# Designing an antibody Fv against a Rop family protein

The target is a bacterial Rop family plasmid primer RNA-binding protein.

Target sequence: METEDTKAKLKKLNAQATGLKMDLHDLAEDLPTGWERIREVAEKTYQAYHDLDALRKQMAEADG

Starting Fv, numbered sequentially along each chain: VH: EVQLVQSGGGLVQPGRSLRLSCTASGFNFSKRTMSWVRQAPGKGLEWVGFIRSKSNGYTTEYAASVKGRFTISRDDSKSIAYLQMNSLKTEDTAVYYCTRLPYGFNYWGQGTLVTVSS VL: DVVMTQSPLSLPVTPGEPASISCRSSQSLVDSEDVNWLDWYLQKPGQSPQLLIYLVYNRASGVPDRFSGSGSGTDFTLKISRVEAEDVGVYYCMQRIDTDQLTFGPGTKVDIK

Here is the predicted structure of the unmutated complex.
């Protein structure tokens, strides 16, 4: 059993994180408009990169 | 709500010019790349060109089929994007859509028909 | 320019069944950060196109979860897990890896059989 599911998951997470990075940048450019959404966008973005980092570490440990 | 409202189409003879307008609302127009996409009758979608935001220098890019004949511009104070079409050919006959980036083309105008016919 | 192809060009479907559309590019669509710049659009009869999926995997707002994307490099797939009558129309892929020349695929017409 290879790590094919894990590699596919990584690609999906990377695309999601990239989309949320765009949301974060877009919100910053619109300020002060949309300030009510800062906490929501920041939390989603944080979670996406946290999950991405955790998965990358798991893959590195499995290879090691 | 994001809206892109288009105007300026019609019937023209080959060699003539038309200008299309796209009025935007519901988003920060000055921060967005604005683009034009066309669709000839019964055909697929063809990207025409775009104009980048002020912070990216208002640079433009065009498909080879229109480069040198079409000019994209914008007026950020009025939130309007323009497509100036010169030296029109019959193969330019299409519905023209305005749209925006960067999430792909996530909002589209209603489309404006341009018919180039002798 | 990056040439985009799609297969099949015409896809008759029965409601309730899955459907799959392939998109292929003449050059890799992956950037240096392992992000693939491939989007999917649907144009329903008589309507403007609408974004379905951006960056291979991300469903646009309001797009139901029966639509999904996959692939990398030069080979990409759009899947509809259970086709509904409202899914009729023409599906286009589009590449954005070339930031100066965006190109669409030729389209796949999905129609009820």

All structures and binding outcomes here are predicted from modelled complexes, not measured.

## The heavy-chain loops and light-chain Tyr57

What happens when heavy-chain tyrosine 103, in CDR-H3, becomes histidine?

Result: Predicted binding holds steady, and the starting design remains the reference, the best so far on which each round builds. Histidine still packs against target Met22 and Asp23 and hydrogen-bonds to Asp23. It trades tyrosine's bonds to the target backbone for one to Asp26, apparently an even exchange.

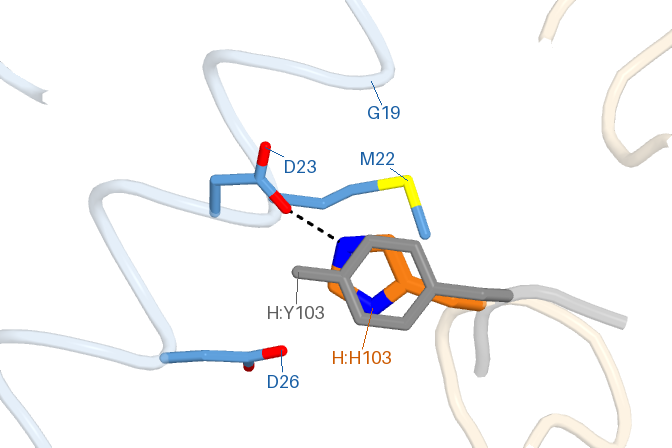
Heavy-chain tyrosine 103 (old, gray) to histidine (new, orange), with target Met22, Asp23 and Asp26 in blue. Dashes in these pictures mark polar contacts in a single prediction; the text follows the consensus of the predictions, so the two can differ.

What about light-chain aspartate 34 and tyrosine 57, both changed to glutamine?

Result: The pair is predicted to diminish binding sharply and is dropped. In the reference, Asp34 in CDR-L1 makes a backbone hydrogen bond to target Asn14, while Tyr57 in CDR-L2 rests against target Lys11, Lys12 and Ala15. The variant cannot be placed reliably, so the cause is uncertain.

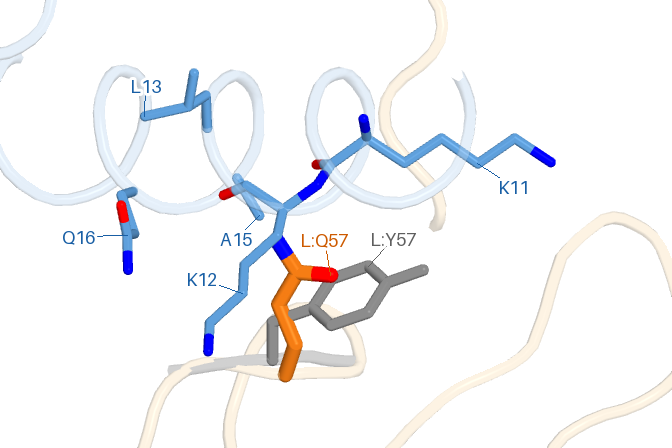
Light-chain tyrosine 57 to glutamine, overlaid on the reference pose, near target Lys11, Lys12 and Ala15.

How does the heavy chain take arginine 32 to phenylalanine with asparagine 106 to aspartate?

Result: Expected affinity is about the same, and the reference stands. Arg32 in CDR-H1 forms a salt bridge with target Asp26, which phenylalanine only grazes. Heavy-chain Lys31 picks up that bridge, perhaps compensating. Position 106 makes no lasting contact in either form.

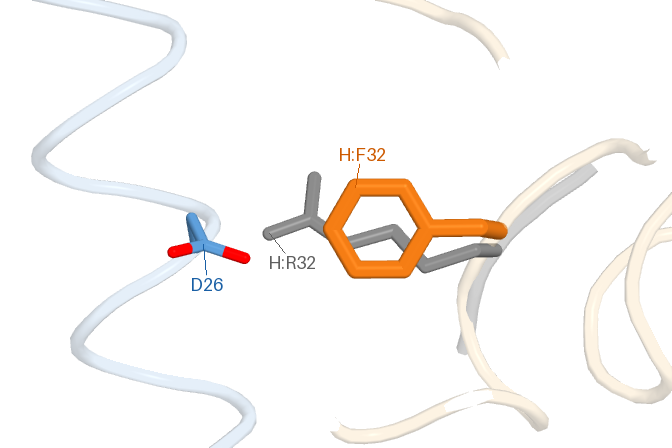
Heavy-chain arginine 32 to phenylalanine, beside target Asp26.

What follows from heavy-chain tyrosine 103 to arginine plus light-chain tyrosine 57 to tryptophan?

Result: The modelled interface deteriorates badly, and neither substitution is kept. Both tyrosines pack against the target in the reference, and longer or bulkier replacements may fit poorly. With no dependable pose, neither can be singled out.

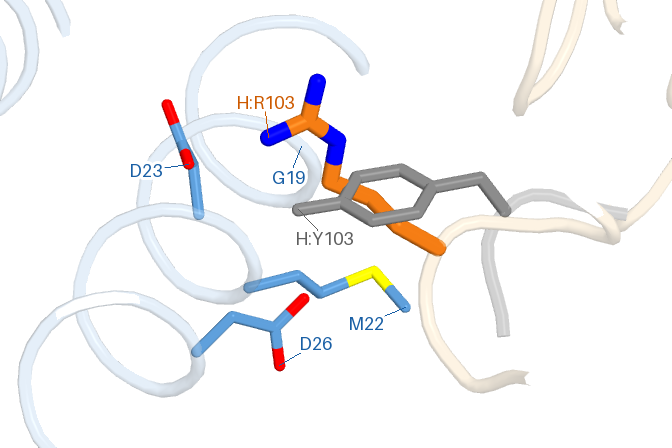
Heavy-chain tyrosine 103 to arginine, near target Met22, Asp23 and Asp26.

## CDR-L1 and the neighbouring loops

What does light-chain asparagine 36 to aspartate do?

Result: It is predicted to boost binding, and this design becomes the reference. Asparagine has no stable contact, whereas the similarly sized but negative aspartate forms a salt bridge with target Lys11. Light-chain Asp34 now packs against that lysine too, though light-chain Val35 loosens from target Thr18. Charge pairing is the likely source of the gain.

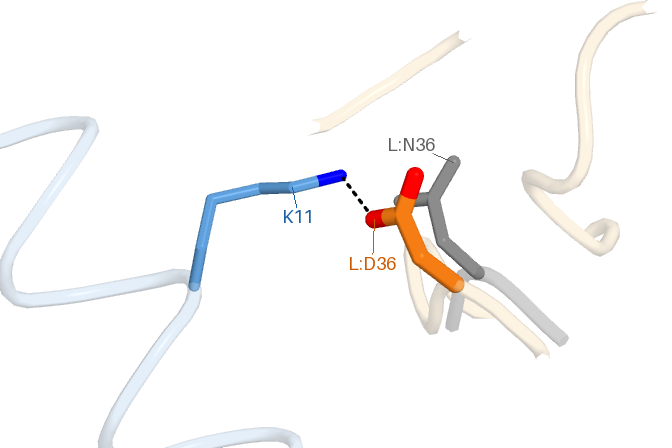
Light-chain asparagine 36 to aspartate, beside target Lys11.

How do heavy-chain proline 102 to lysine and light-chain valine 30 to tyrosine fare?

Result: Together they are expected to reduce affinity and are set aside. Proline packs on target Met22, while lysine lies against Asp26 without a salt bridge. Tyrosine loses valine's faint contact with target Lys11. Two salt bridges also disappear, heavy-chain Lys31 to target Glu29 and light-chain Asp34 to target Lys11, which may explain the decline.

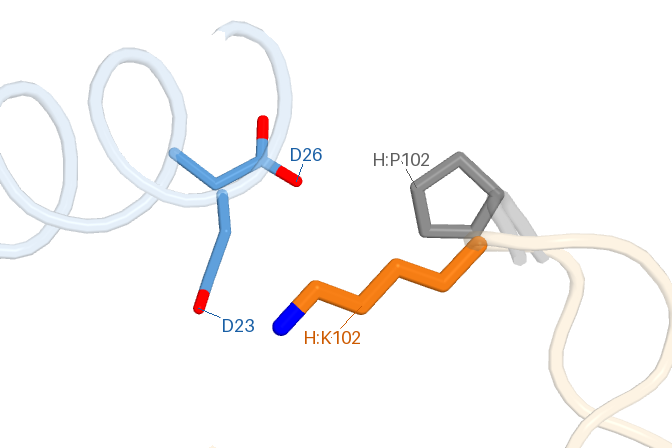
Heavy-chain proline 102 to lysine, with the old binder overlaid on the new pose, near target Asp23 and Asp26.

Suppose the light chain takes aspartate 36 to proline and tyrosine 57 to aspartate?

Result: This is predicted to impair binding severely, so the reference stays. No trustworthy pose emerges. Proline cannot form the salt bridge to target Lys11, and aspartate lacks the ring that covers target Ala15, so either could contribute.

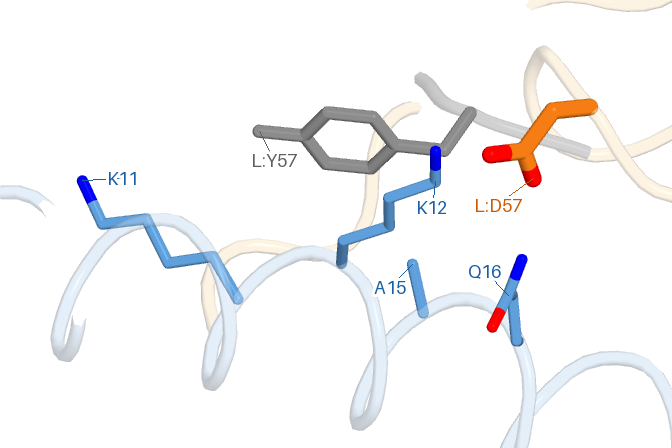
Light-chain tyrosine 57 to aspartate, near target Lys11, Lys12 and Ala15.

What about light-chain tyrosine 57 to phenylalanine alone?

Result: The modelled interface is about as good as before, and tyrosine is retained. Phenylalanine packs against the same target residues, Lys11, Lys12 and Ala15, suggesting that the hydroxyl adds little to what the ring provides.

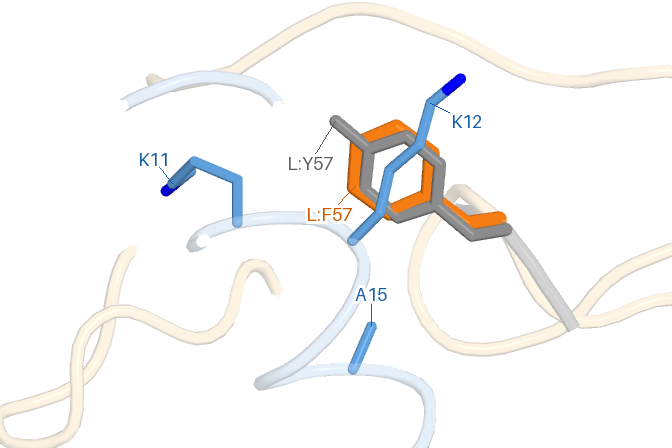
Light-chain tyrosine 57 to phenylalanine, with target Lys11, Lys12 and Ala15.

What changes with light-chain valine 35 to isoleucine?

Result: Predicted binding hardly moves, and the reference is unchanged. Valine only brushes target Asn14 and Thr18, while the larger isoleucine packs against both and against Ala15. Elsewhere, heavy-chain Lys31 loses its salt bridge and heavy-chain Tyr103 some hydrogen bonds, possibly cancelling the benefit.

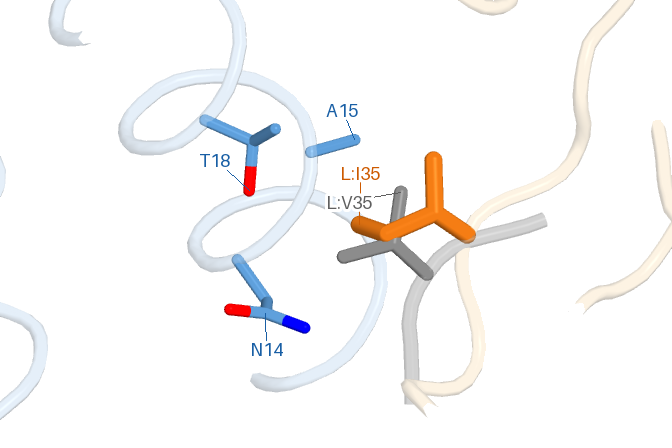
Light-chain valine 35 to isoleucine, with target Asn14, Ala15 and Thr18.

## CDR-H3 and its surroundings

How does heavy-chain tyrosine 103 to phenylalanine compare?

Result: Expected affinity stays level, and the substitution is not adopted. The hydrogen bonds to target Met22, Asp23 and Asp26 go, but packing against all three remains. Packing therefore seems the more important role here.

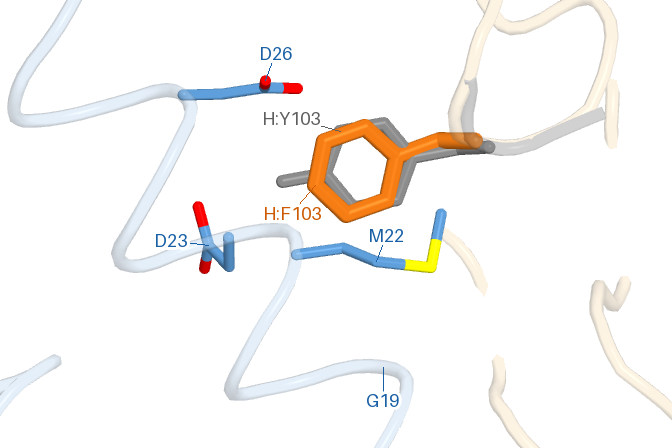
Heavy-chain tyrosine 103 to phenylalanine, with target Met22, Asp23 and Asp26.

And heavy-chain tyrosine 103 to isoleucine with light-chain aspartate 34 to proline?

Result: The pair leaves predicted binding much the same and is not carried forward. Isoleucine preserves the packing without a ring. Proline loses the salt bridge to target Lys11 but still packs there and keeps the backbone bond to target Asn14. New contacts, including a salt bridge from heavy-chain Arg100 to target Asp30, may offset the losses.

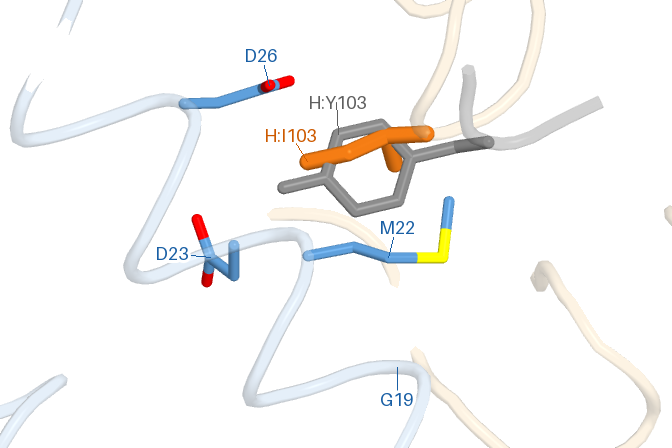
Heavy-chain tyrosine 103 to isoleucine, with target Met22, Asp23 and Asp26.

What comes of light-chain leucine 55 to proline with tyrosine 57 to arginine?

Result: The modelled interface deteriorates greatly, and both are discarded. Leu55 normally packs on target Thr18. Proline might distort CDR-L2, and arginine would put positive charge near target Lys11 and Lys12, but the pose is too uncertain to confirm either idea.

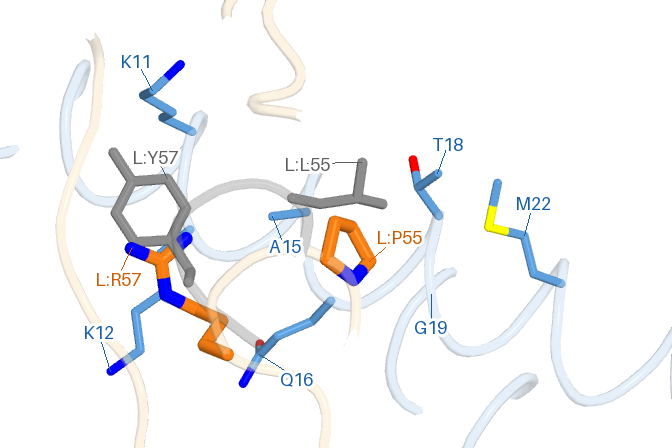
Light-chain leucine 55 to proline and tyrosine 57 to arginine, near target Lys11, Lys12, Ala15 and Thr18.

What does heavy-chain proline 102 to histidine do?

Result: No real change in affinity is expected, so proline stays. Histidine exchanges packing on target Met22 for packing and a hydrogen bond at Asp26, apparently of similar worth.

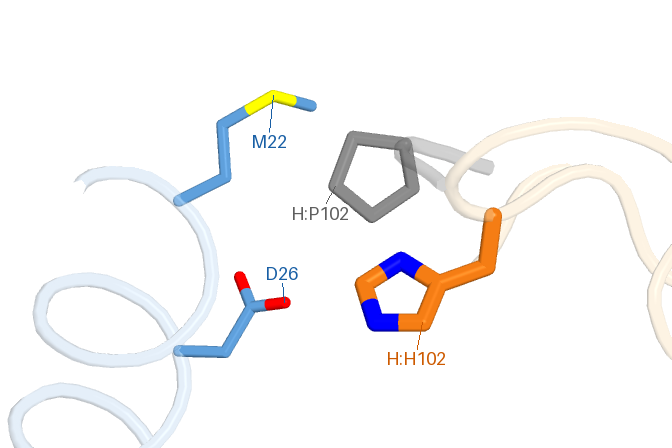
Heavy-chain proline 102 to histidine, with target Met22 and Asp26.

## CDR-H1 and the light-chain loops

How does heavy-chain asparagine 28 to arginine combine with tyrosine 103 to phenylalanine?

Result: Predicted binding is again comparable, and the reference holds. Asn28 bonds to the backbone of target Glu29 and packs on Asp30. Arginine makes only a backbone hydrogen bond to Asp30, with no salt bridge despite its charge. Phenylalanine keeps its packing, as it does alone.

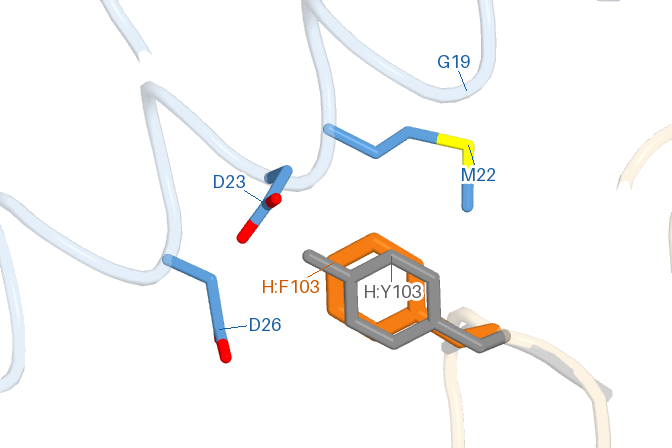
Heavy-chain tyrosine 103 to phenylalanine, near target Met22, Asp23 and Asp26.

What about heavy-chain arginine 32 to lysine with light-chain tyrosine 57 to aspartate?

Result: The combination is expected to reduce affinity steeply and is dropped. Lysine extends arginine's salt bridge with target Asp26 to Glu29 and Asp30, and aspartate pairs with target Lys12. Yet the tyrosine's packing is gone, and heavy-chain Lys31 and Tyr103 lose contacts. Added charge pairs apparently do not make up for these losses.

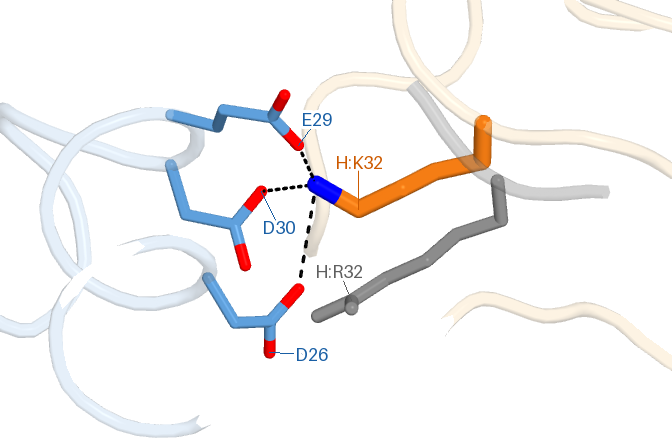
Heavy-chain arginine 32 to lysine, with target Asp26, Glu29 and Asp30.

What happens with heavy-chain arginine 32 to histidine and light-chain valine 35 to aspartate?

Result: The pair is predicted to improve binding and forms the new reference. Histidine gives up the salt bridge to target Asp26 and makes no steady contact. Aspartate, where valine hardly reached the target, hydrogen-bonds to Asn14, Thr18 and the Ala15 backbone, and packs on Thr18. Heavy-chain Lys31 also gains a bond to the target Glu29 backbone. The aspartate's polar network plausibly explains the gain, though neither substitution is tested alone.

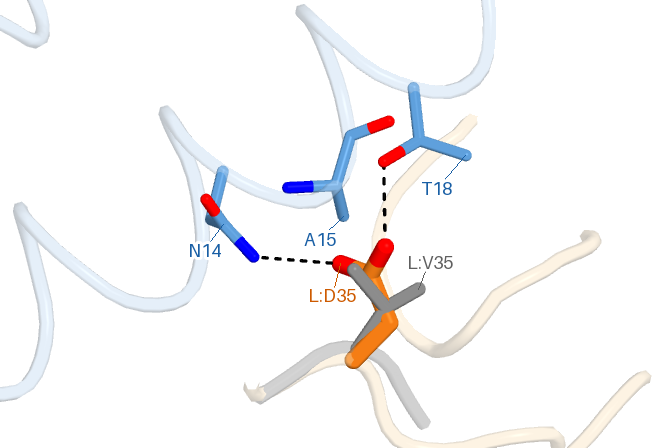
Light-chain valine 35 to aspartate, with target Asn14, Ala15 and Thr18.

How do heavy-chain tyrosine 103 to asparagine and light-chain aspartate 34 to leucine fare?

Result: They are predicted to diminish binding heavily and are not kept. The smaller asparagine hydrogen-bonds to target Asp23 and the Gly19 backbone and still packs on Met22, but loses the packing on Asp23 and the bond to Asp26. Leucine retains only a backbone bond to target Lys11, without the packing or salt bridge. Both sites may contribute.

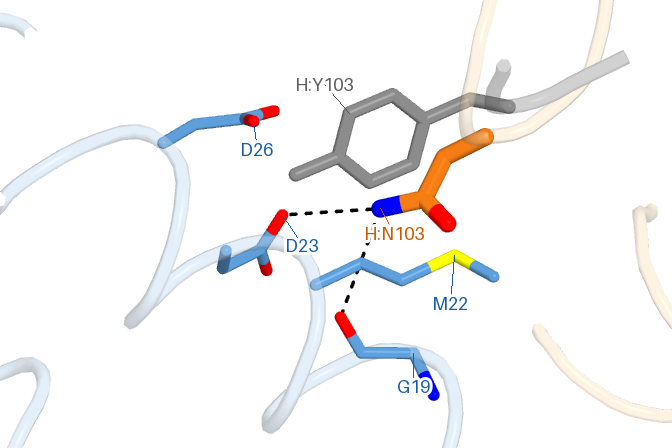
Heavy-chain tyrosine 103 to asparagine, with target Gly19, Met22, Asp23 and Asp26.

What follows from light-chain aspartate 36 to tyrosine with tyrosine 54 to phenylalanine?

Result: The modelled interface deteriorates markedly, leaving the reference in place. Tyr36 packs on target Lys11 but cannot pair with its charge. Light-chain Asp34 loses its own salt bridge there, and light-chain Asp35 its bond to target Ala15. Framework position 54 only skims target Gly19 either way, so the disrupted acidic cluster is the likelier cause.

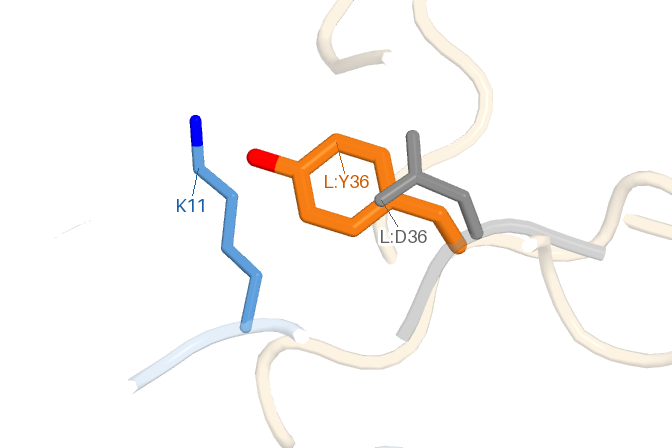
Light-chain aspartate 36 to tyrosine, beside target Lys11.

## What the target wants

The best design carries light-chain Asp35 and Asp36 and heavy-chain His32. It is predicted to bind far better than the start, with moderate confidence in the modelled interface.

Its sequence: VH: EVQLVQSGGGLVQPGRSLRLSCTASGFNFSKHTMSWVRQAPGKGLEWVGFIRSKSNGYTTEYAASVKGRFTISRDDSKSIAYLQMNSLKTEDTAVYYCTRLPYGFNYWGQGTLVTVSS VL: DVVMTQSPLSLPVTPGEPASISCRSSQSLVDSEDDDWLDWYLQKPGQSPQLLIYLVYNRASGVPDRFSGSGSGTDFTLKISRVEAEDVGVYYCMQRIDTDQLTFGPGTKVDIK

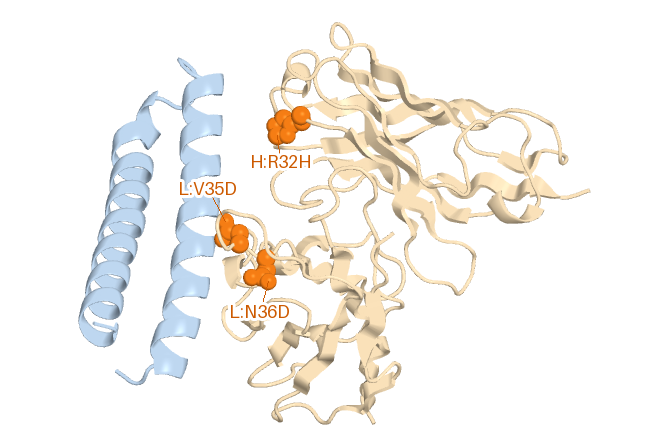
The final complex, with the target pale blue, the binder pale orange and the changed side chains as orange spheres.

The predictions favor an acidic CDR-L1. Light-chain Asp34 and Asp36 pair with target Lys11, and Asp35 hydrogen-bonds to target Asn14, Ala15 and Thr18. Beside them, light-chain Leu55 packs on Thr18, and position 57 is best left as tyrosine or phenylalanine against target Lys11, Lys12 and Ala15.

Heavy-chain position 103 suits a side chain that packs on both target Met22 and Asp23: tyrosine, phenylalanine, histidine or, in one pairing, isoleucine. Heavy-chain Pro102 and Lys31 add contacts with target Met22 and Glu29, while the salt bridge from heavy-chain position 32 appears dispensable.

The predictions argue against removing the charge at light-chain 36, placing polar, charged or oversized residues at light-chain 57, or using arginine or asparagine at heavy-chain 103. Each of these warnings rests on paired substitutions, so the individual costs remain uncertain.